# Nanobody replacements against a Streptomyces DUF6303 family protein

Target, a DUF6303 family protein (possibly one domain of it) from an unclassified Streptomyces: MFRAQMTNSGDSWCLYVVLLGVEHWPQRVWPSGHGVPTLVERAQALADMGYEIAPAEWWSWGEYGTDPVDPAGHAALYASVQVIRVSLVASR

Starting binder, a 118-residue nanobody: EVQLQESGGGLVQAGGSLRLSCAASGSTSGIVIMGWYRQAPGKQREVVAVIFISGITDYVDSVKGRFTISRDNAKNTVYLQMNSLKPEDTAVYYCNVIIGGDAGEQEWGKGTLVTVSS

In silico complex, binder last:
Amino acid sequence: MFRAQMTNSGDSWCLYVVLLGVEHWPQRVWPSGHGVPTLVERAQALADMGYEIAPAEWWSWGEYGTDPVDPAGHAALYASVQVIRVSLVASR
Amino acid sequence: EVQLQESGGGLVQAGGSLRLSCAASGSTSGIVIMGWYRQAPGKQREVVAVIFISGITDYVDSVKGRFTISRDNAKNTVYLQMNSLKPEDTAVYYCNVIIGGDAGEQEWGKGTLVTVSS
């Protein structure tokens, strides 16, 4: 079991798979102004990385980040889900 | 910008315990993952434990059941409680944070040495 996390910086979204023991994690970045990646877009990005959402799992959303020097600033969002590795050899 | 200060390292006998601390300062509101890594002499730096902003934790297999990562949100501090220490746990331990929006946006502490004598 692995964990995928999706976070934003401003209005740019990044989805990555957390790989313990690996320094560089697979990720997909959407351009500024794209908005929240759709369920299809997230599933496709995970598939391109070699993953799919684990059975009976679903996206969990939360807020993070208030800037202590800008208390009127907007909170950021995150989402996370458990994923499993998909064998590319088997899919051939 | 985030600054990280580790503390709590030292010399301990096998079977002993240490608690590492990492205080984060600066623009800490963007932190989405905090973690501990370690580097033994002549080895590559490896992850030890991570804590997600949701509170979910994960560990490398070799420390499961012995190490506990935790976070004090009021103090912007992450801890690593290390119990049942073994000589193979000897390394420089680094605090690491991931800033939201890009997994490549990381900040590292300067490290704290943990030495476990047999």

The site spanned target strands bearing Arg3, Gln5, Thr7, Tyr16, Gln27, Tyr64 and Tyr78, and loops bearing Val18, Leu20 to Trp25, and Gly65. The nanobody met it with all three binding loops (CDR1, CDR2 and CDR3) and framework Val47. Numbering is sequential along each chain, not an antibody scheme.

All structures and effects on binding here were computed, not measured. Each variant was built on and compared with the best design so far, called the working design.

## Valine 32 to leucine and serine 54 to aspartate

This variant was predicted to engage the target more strongly than the starting nanobody did. In CDR1, Leu32 rested against target Thr7 and Tyr64, as valine had. In CDR2, Ser54 had touched target Tyr78, whereas Asp54 formed a salt bridge with target Arg3. Charge pairing and a larger hydrophobic side chain were both plausible benefits, but neither was tested alone. Both entered the working design.

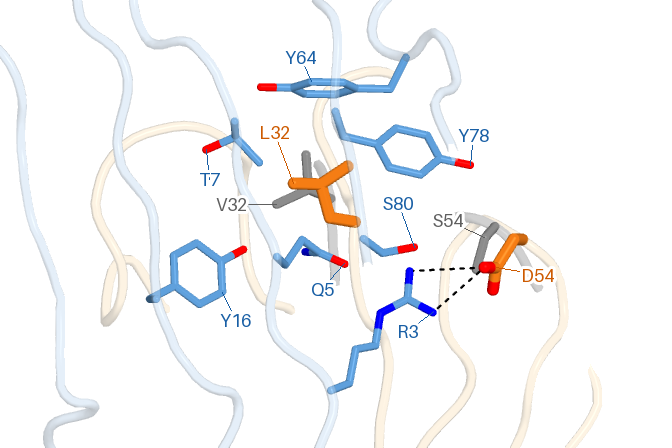
Valine 32 to leucine and serine 54 to aspartate near target Arg3, Thr7, Tyr64 and Tyr78, with old side chains gray, new ones orange and target residues blue. Throughout, dashed lines are the polar contacts of just the one model drawn; the text goes by what most predictions agree on, which may be fewer bonds.

## Isoleucine 33 to aspartate and phenylalanine 52 to leucine

Predicted binding went down with this pair. Ile33 in CDR1 had lain against target Val18 and Trp25, and Asp33 hydrogen-bonded to target Gln5 and Tyr16 instead. In CDR2, Leu52 kept phenylalanine's contact with target Arg3 but lost Val18. The new polar bonds apparently did not repay the lost hydrophobic contact, though either replacement could have been responsible.

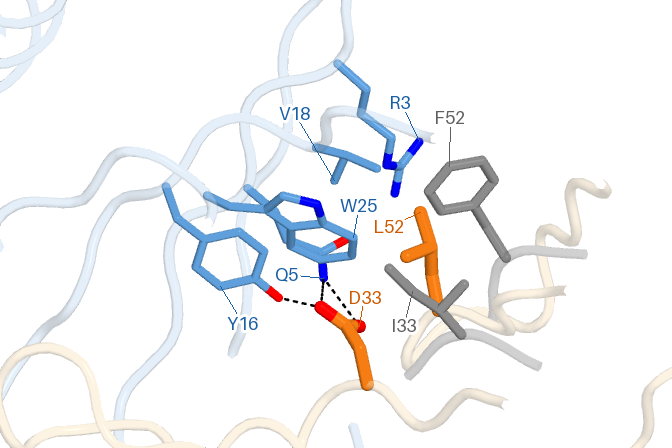
Isoleucine 33 to aspartate and phenylalanine 52 to leucine, with target Arg3, Gln5, Tyr16, Val18 and Trp25.

## Serine 29 to glycine and aspartate 54 to glutamate

The modelled effect of these replacements was detrimental. Gly29 in CDR1 kept the backbone hydrogen bond to target Gly65 but lost serine's packing there. Glu54 retained the salt bridge with target Arg3 and added a hydrogen bond to target Ser80. Both new residues are more flexible than the old ones, which may have carried a cost, but their effects could not be separated.

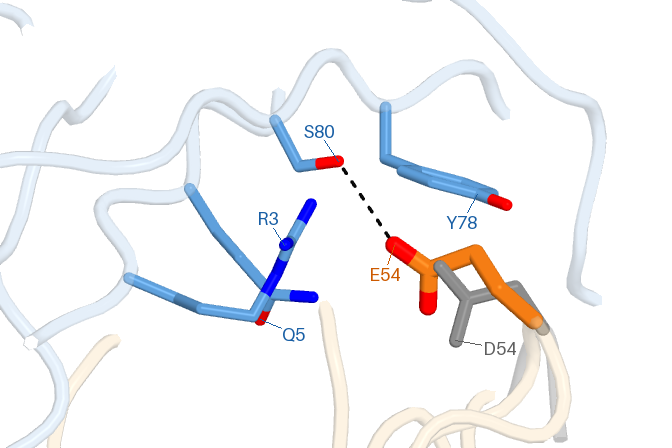
Aspartate 54 to glutamate, with target Arg3, Tyr78 and Ser80.

## Phenylalanine 52 to tryptophan

With tryptophan introduced, the predicted complex was about as tight as before. Trp52 covered target Arg3 and Val18 as phenylalanine had, and gained a hydrogen bond to target Gln5. The position evidently had room for a larger ring, but the extra bond brought no clear benefit, and Phe52 stayed.

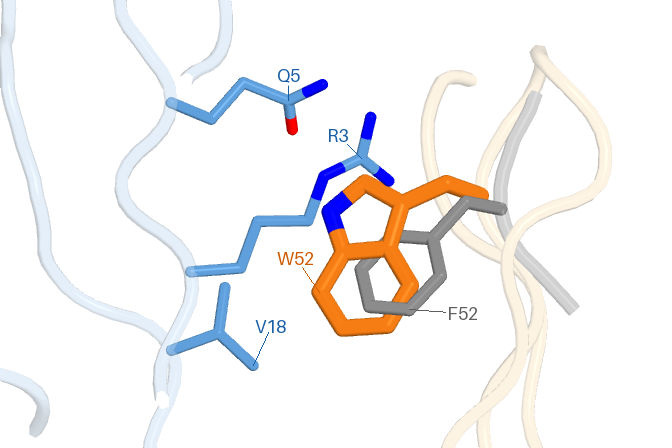
Phenylalanine 52 to tryptophan, with target Arg3, Gln5 and Val18.

## Phenylalanine 52 to glycine

With glycine here, the nanobody was expected to bind worse. Gly52 only grazed target Arg3 and no longer reached Val18. The binder shifted on the target, and its Ile33 also lost Val18. This suggested that the ring helped seat the nanobody, in keeping with the way aromatic faces often lie along arginine side chains.

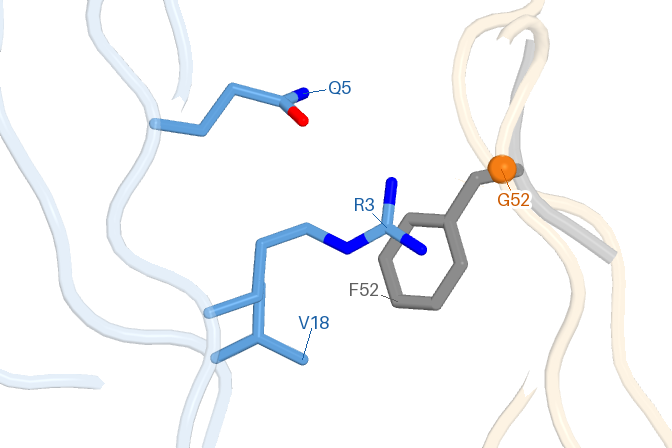
Phenylalanine 52 to glycine, with target Arg3, Gln5 and Val18.

## Glycine 101 to proline

The proline variant engaged the target more strongly than the working design in the prediction. Gly101 in CDR3 had made a backbone hydrogen bond to target Thr7. Pro101 instead nestled against target Tyr16, Trp25 and Gln27 and bonded to the Trp25 backbone. Binder Asp102 gained a hydrogen bond to target Gln27, while binder Ala103 left Tyr16 to pack and pair backbones with target Glu23. Proline suits aromatic neighbours and restricts backbone motion, and both properties may have helped. It was carried forward.

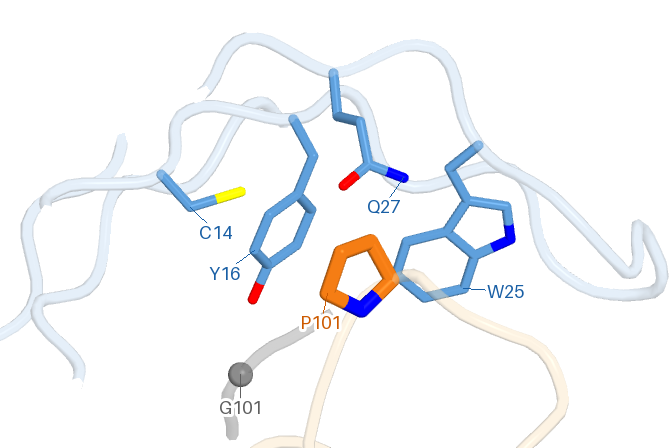
Glycine 101 to proline, with the old binder laid onto the new pose beside target Tyr16, Trp25 and Gln27.

## Glutamine 106 to lysine

Computed binding fell with this CDR3 replacement. Gln106 had only brushed target Val22 and Trp25, and Lys106 made no lasting contact. Binder Pro101 lost its packing on target Trp25, and binder Ala103 lost its backbone bond to target Glu23. The cost may therefore have been indirect, through a rearranged loop.

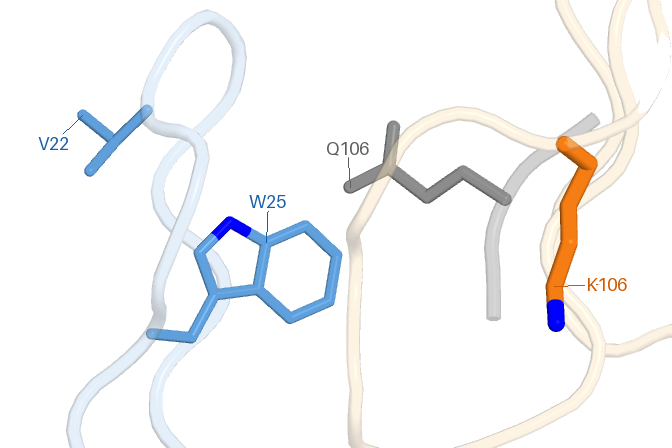
Glutamine 106 to lysine, with target Val22 and Trp25.

## Leucine 32 to lysine

The predicted effect of lysine was unfavorable. Lys32 still lay against target Thr7 and Tyr64 and even hydrogen-bonded to Tyr64, but binder Ser29 lost both its backbone bond and its packing with target Gly65. Lysine's carbon chain could apparently stand in for part of leucine, while its charged tip may have unsettled CDR1.

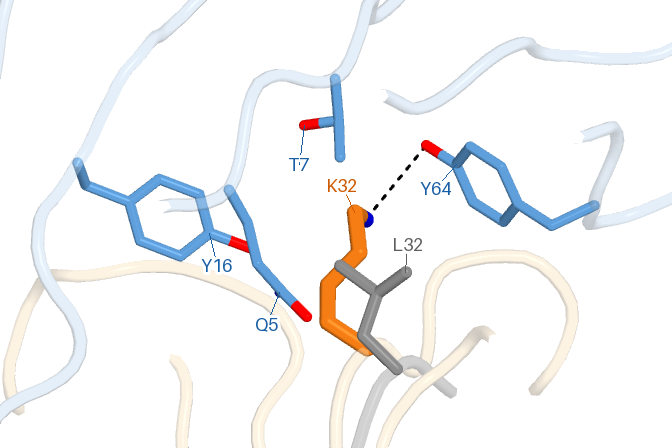
Leucine 32 to lysine, with target Thr7 and Tyr64.

## Isoleucine 33 to arginine

When arginine was introduced, the modelled complex was far weaker. Ile33 had sat against target Val18 and Trp25, but the variant could not be placed reliably on the target, so its contacts were unknown. A long, charged side chain was probably a poor match for that hydrophobic patch.

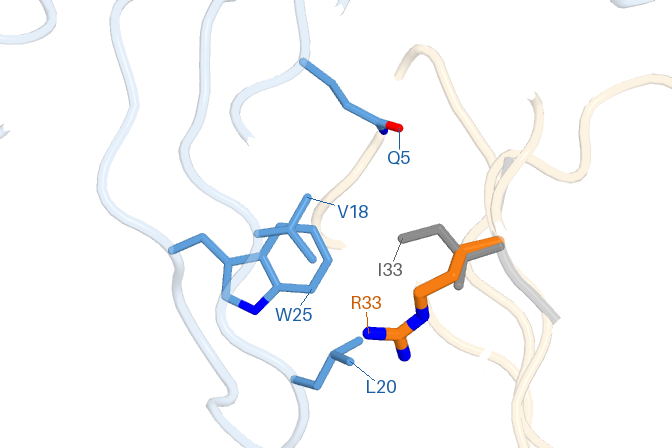
Isoleucine 33 to arginine, with the variant laid onto the earlier design's pose beside target Val18, Leu20 and Trp25.

## Leucine 32 to asparagine

The nanobody was expected to bind much worse with asparagine. Asn32 left target Thr7 and Tyr64 and hydrogen-bonded to target Gln5 and Tyr16. Binder Ser29 lost its bond to target Gly65, and binder Pro101 its packing on target Tyr16 and Trp25. Asparagine is close to leucine in size, so the loss pointed to a need for nonpolar surface here.

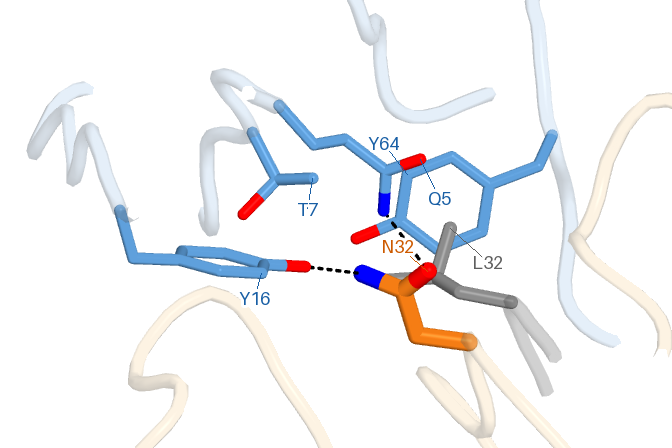
Leucine 32 to asparagine, with target Gln5, Thr7, Tyr16 and Tyr64.

## Alanine 103 to serine

The serine variant was predicted to engage the target about as strongly as the working design did. Like alanine, Ser103 touched target Glu23 and paired with its backbone. A bond between backbones needs no particular side chain, which probably explained the tolerance. Ala103 was retained.

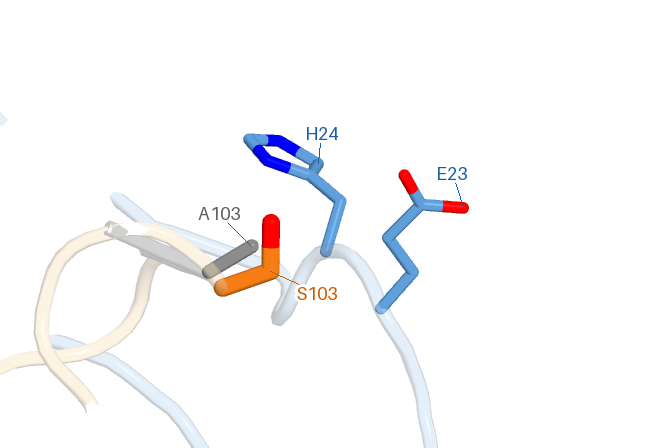
Alanine 103 to serine, with target Glu23 and His24.

## Isoleucine 33 to valine and aspartate 102 to glutamine

Modelled binding dropped with these two replacements. The shorter Val33 lost target Val18 and Trp25 and only skimmed Gln5, while Gln102 lost aspartate's hydrogen bond to target Gln27. The binder shifted, and its Pro101 moved from target Tyr16, Trp25 and Gln27 toward Thr7 and Ser9. Either lost contact could have started the movement.

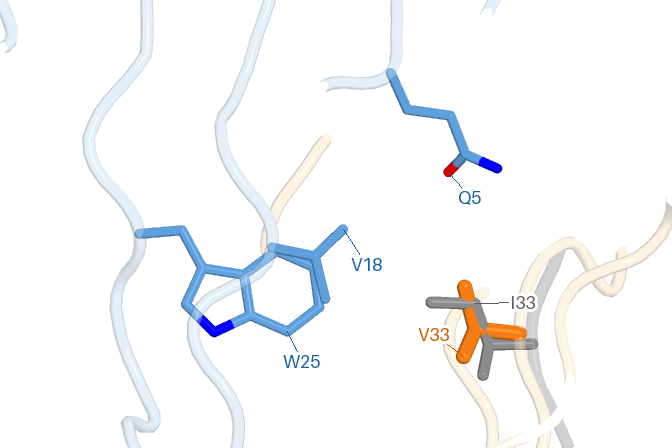
Isoleucine 33 to valine, with target Gln5, Val18 and Trp25.

## Isoleucine 98 to threonine

The computed effect of this CDR3 replacement was roughly neutral. Thr98, branched like isoleucine, kept the contact with target Trp25. Binder Pro101 again traded its packing on target Tyr16, Trp25 and Gln27 for contacts with Thr7 and Ser9, so that movement did not always come with a penalty. Ile98 stayed.

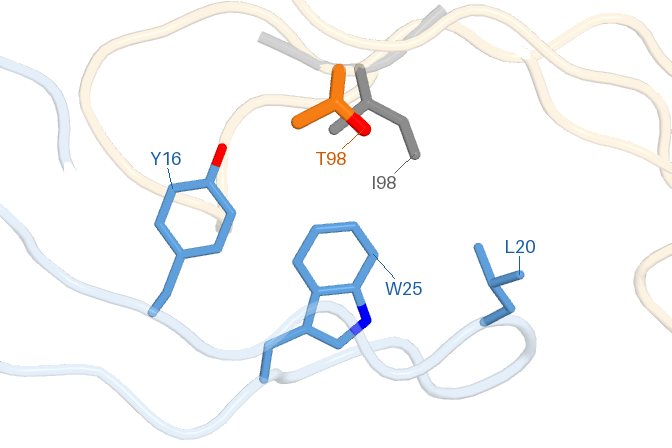
Isoleucine 98 to threonine, with target Tyr16, Leu20 and Trp25.

## Glycine 30 to asparagine and leucine 32 to serine

With this CDR1 pair, the predicted complex was far weaker. Asn30, like glycine, hardly met target Tyr64. Ser32 gave up target Thr7 and Tyr64 for faint contact with Gln5 and Tyr16. The binder shifted, and its Pro101 moved to target Thr7, Asn8 and Ser9. The result resembled that of Asn32, although a contribution from Asn30 could not be excluded.

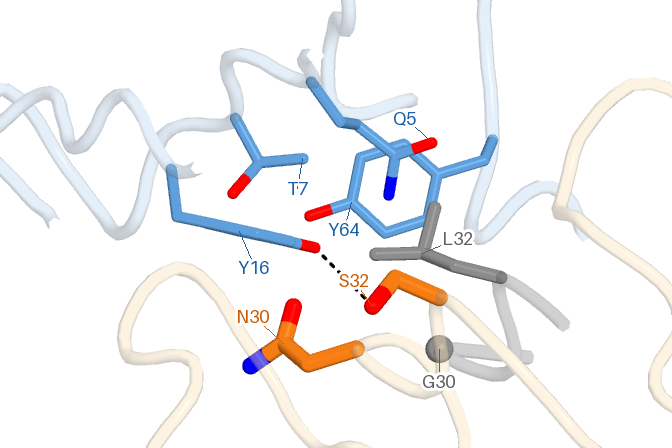
Glycine 30 to asparagine and leucine 32 to serine, with target Gln5, Thr7, Tyr16 and Tyr64.

## Methionine 34 to glutamate

With glutamate at this CDR1 position, the nanobody was expected to bind better. Neither Met34 nor Glu34 made lasting contact with the target, and the only other change was that binder Phe52 lost target Val18. The contacts did not explain the gain. Glu34 joined the working design.

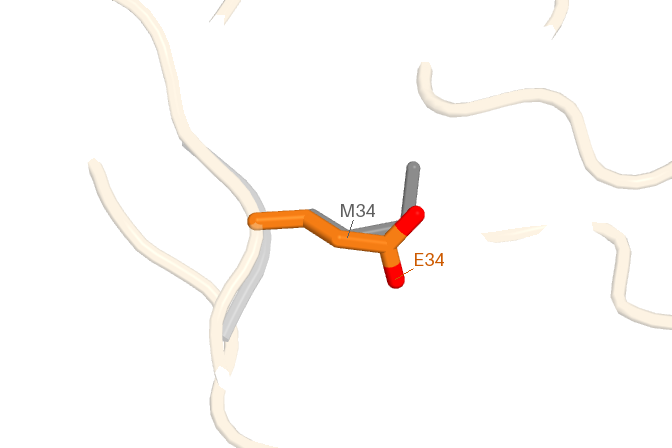
Methionine 34 to glutamate, with no target residue near enough to be drawn.

## Phenylalanine 52 to tyrosine

The tyrosine variant was predicted to engage the target less strongly than the working design did. Tyr52 kept target Arg3 and regained Val18, and binder Asp54 added a hydrogen bond to target Ser80. Binder Pro101 lost its packing on target Tyr16, Trp25 and Gln27, but it had done so harmlessly with Thr98, leaving the cause uncertain. Phe52 was kept.

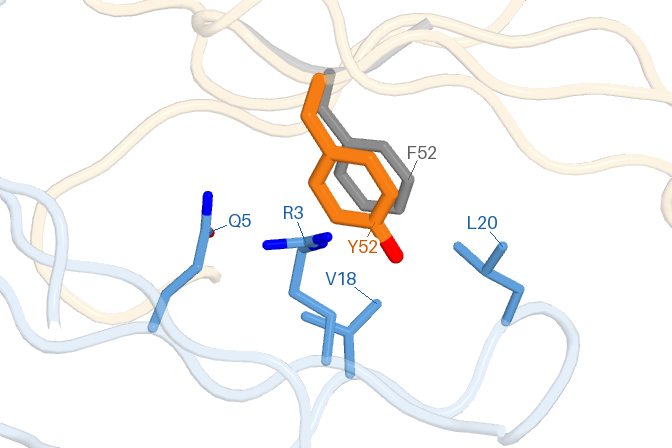
Phenylalanine 52 to tyrosine, with target Arg3, Gln5, Val18 and Leu20.

## The resulting design

The best design overall combined valine 32 to leucine, methionine 34 to glutamate, serine 54 to aspartate and glycine 101 to proline. It was predicted to bind far better than the starting nanobody, with a confidently modelled interface.

Final sequence: EVQLQESGGGLVQAGGSLRLSCAASGSTSGILIEGWYRQAPGKQREVVAVIFIDGITDYVDSVKGRFTISRDNAKNTVYLQMNSLKPEDTAVYYCNVIIGPDAGEQEWGKGTLVTVSS

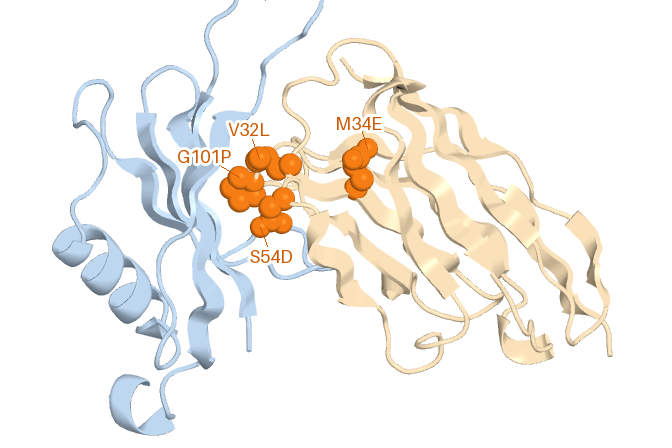
The whole final complex, with the target pale blue, the binder pale orange and side chains that differ from the start as orange spheres.

## What the predictions favored against this target

In CDR1, the predictions favored hydrophobic side chains: Leu32 against target Thr7 and Tyr64, and Ile33 against target Val18 and Trp25. Binder Ser29 paired with the backbone of target Gly65. Glu34 was preferred to methionine for reasons the interface did not reveal.

In CDR2, they favored phenylalanine or tryptophan at position 52, against target Arg3. Asp54, introduced together with Leu32, paired with the same arginine. Binder Ile53 covered target Tyr64 and Tyr78, and binder Val47 and Val50 covered target Leu20, though these three were never varied.

In CDR3, they favored Pro101 beside target Tyr16 and Trp25, with binder Asp102 bonded to target Gln27. Position 98 accepted isoleucine or threonine, and position 103 alanine or serine.

The predictions argued against polar or charged side chains at binder positions 32 and 33, glycine or tyrosine at 52, and lysine at 106. Extra hydrogen bonds were a poor guide to improvement, especially where they replaced hydrophobic packing.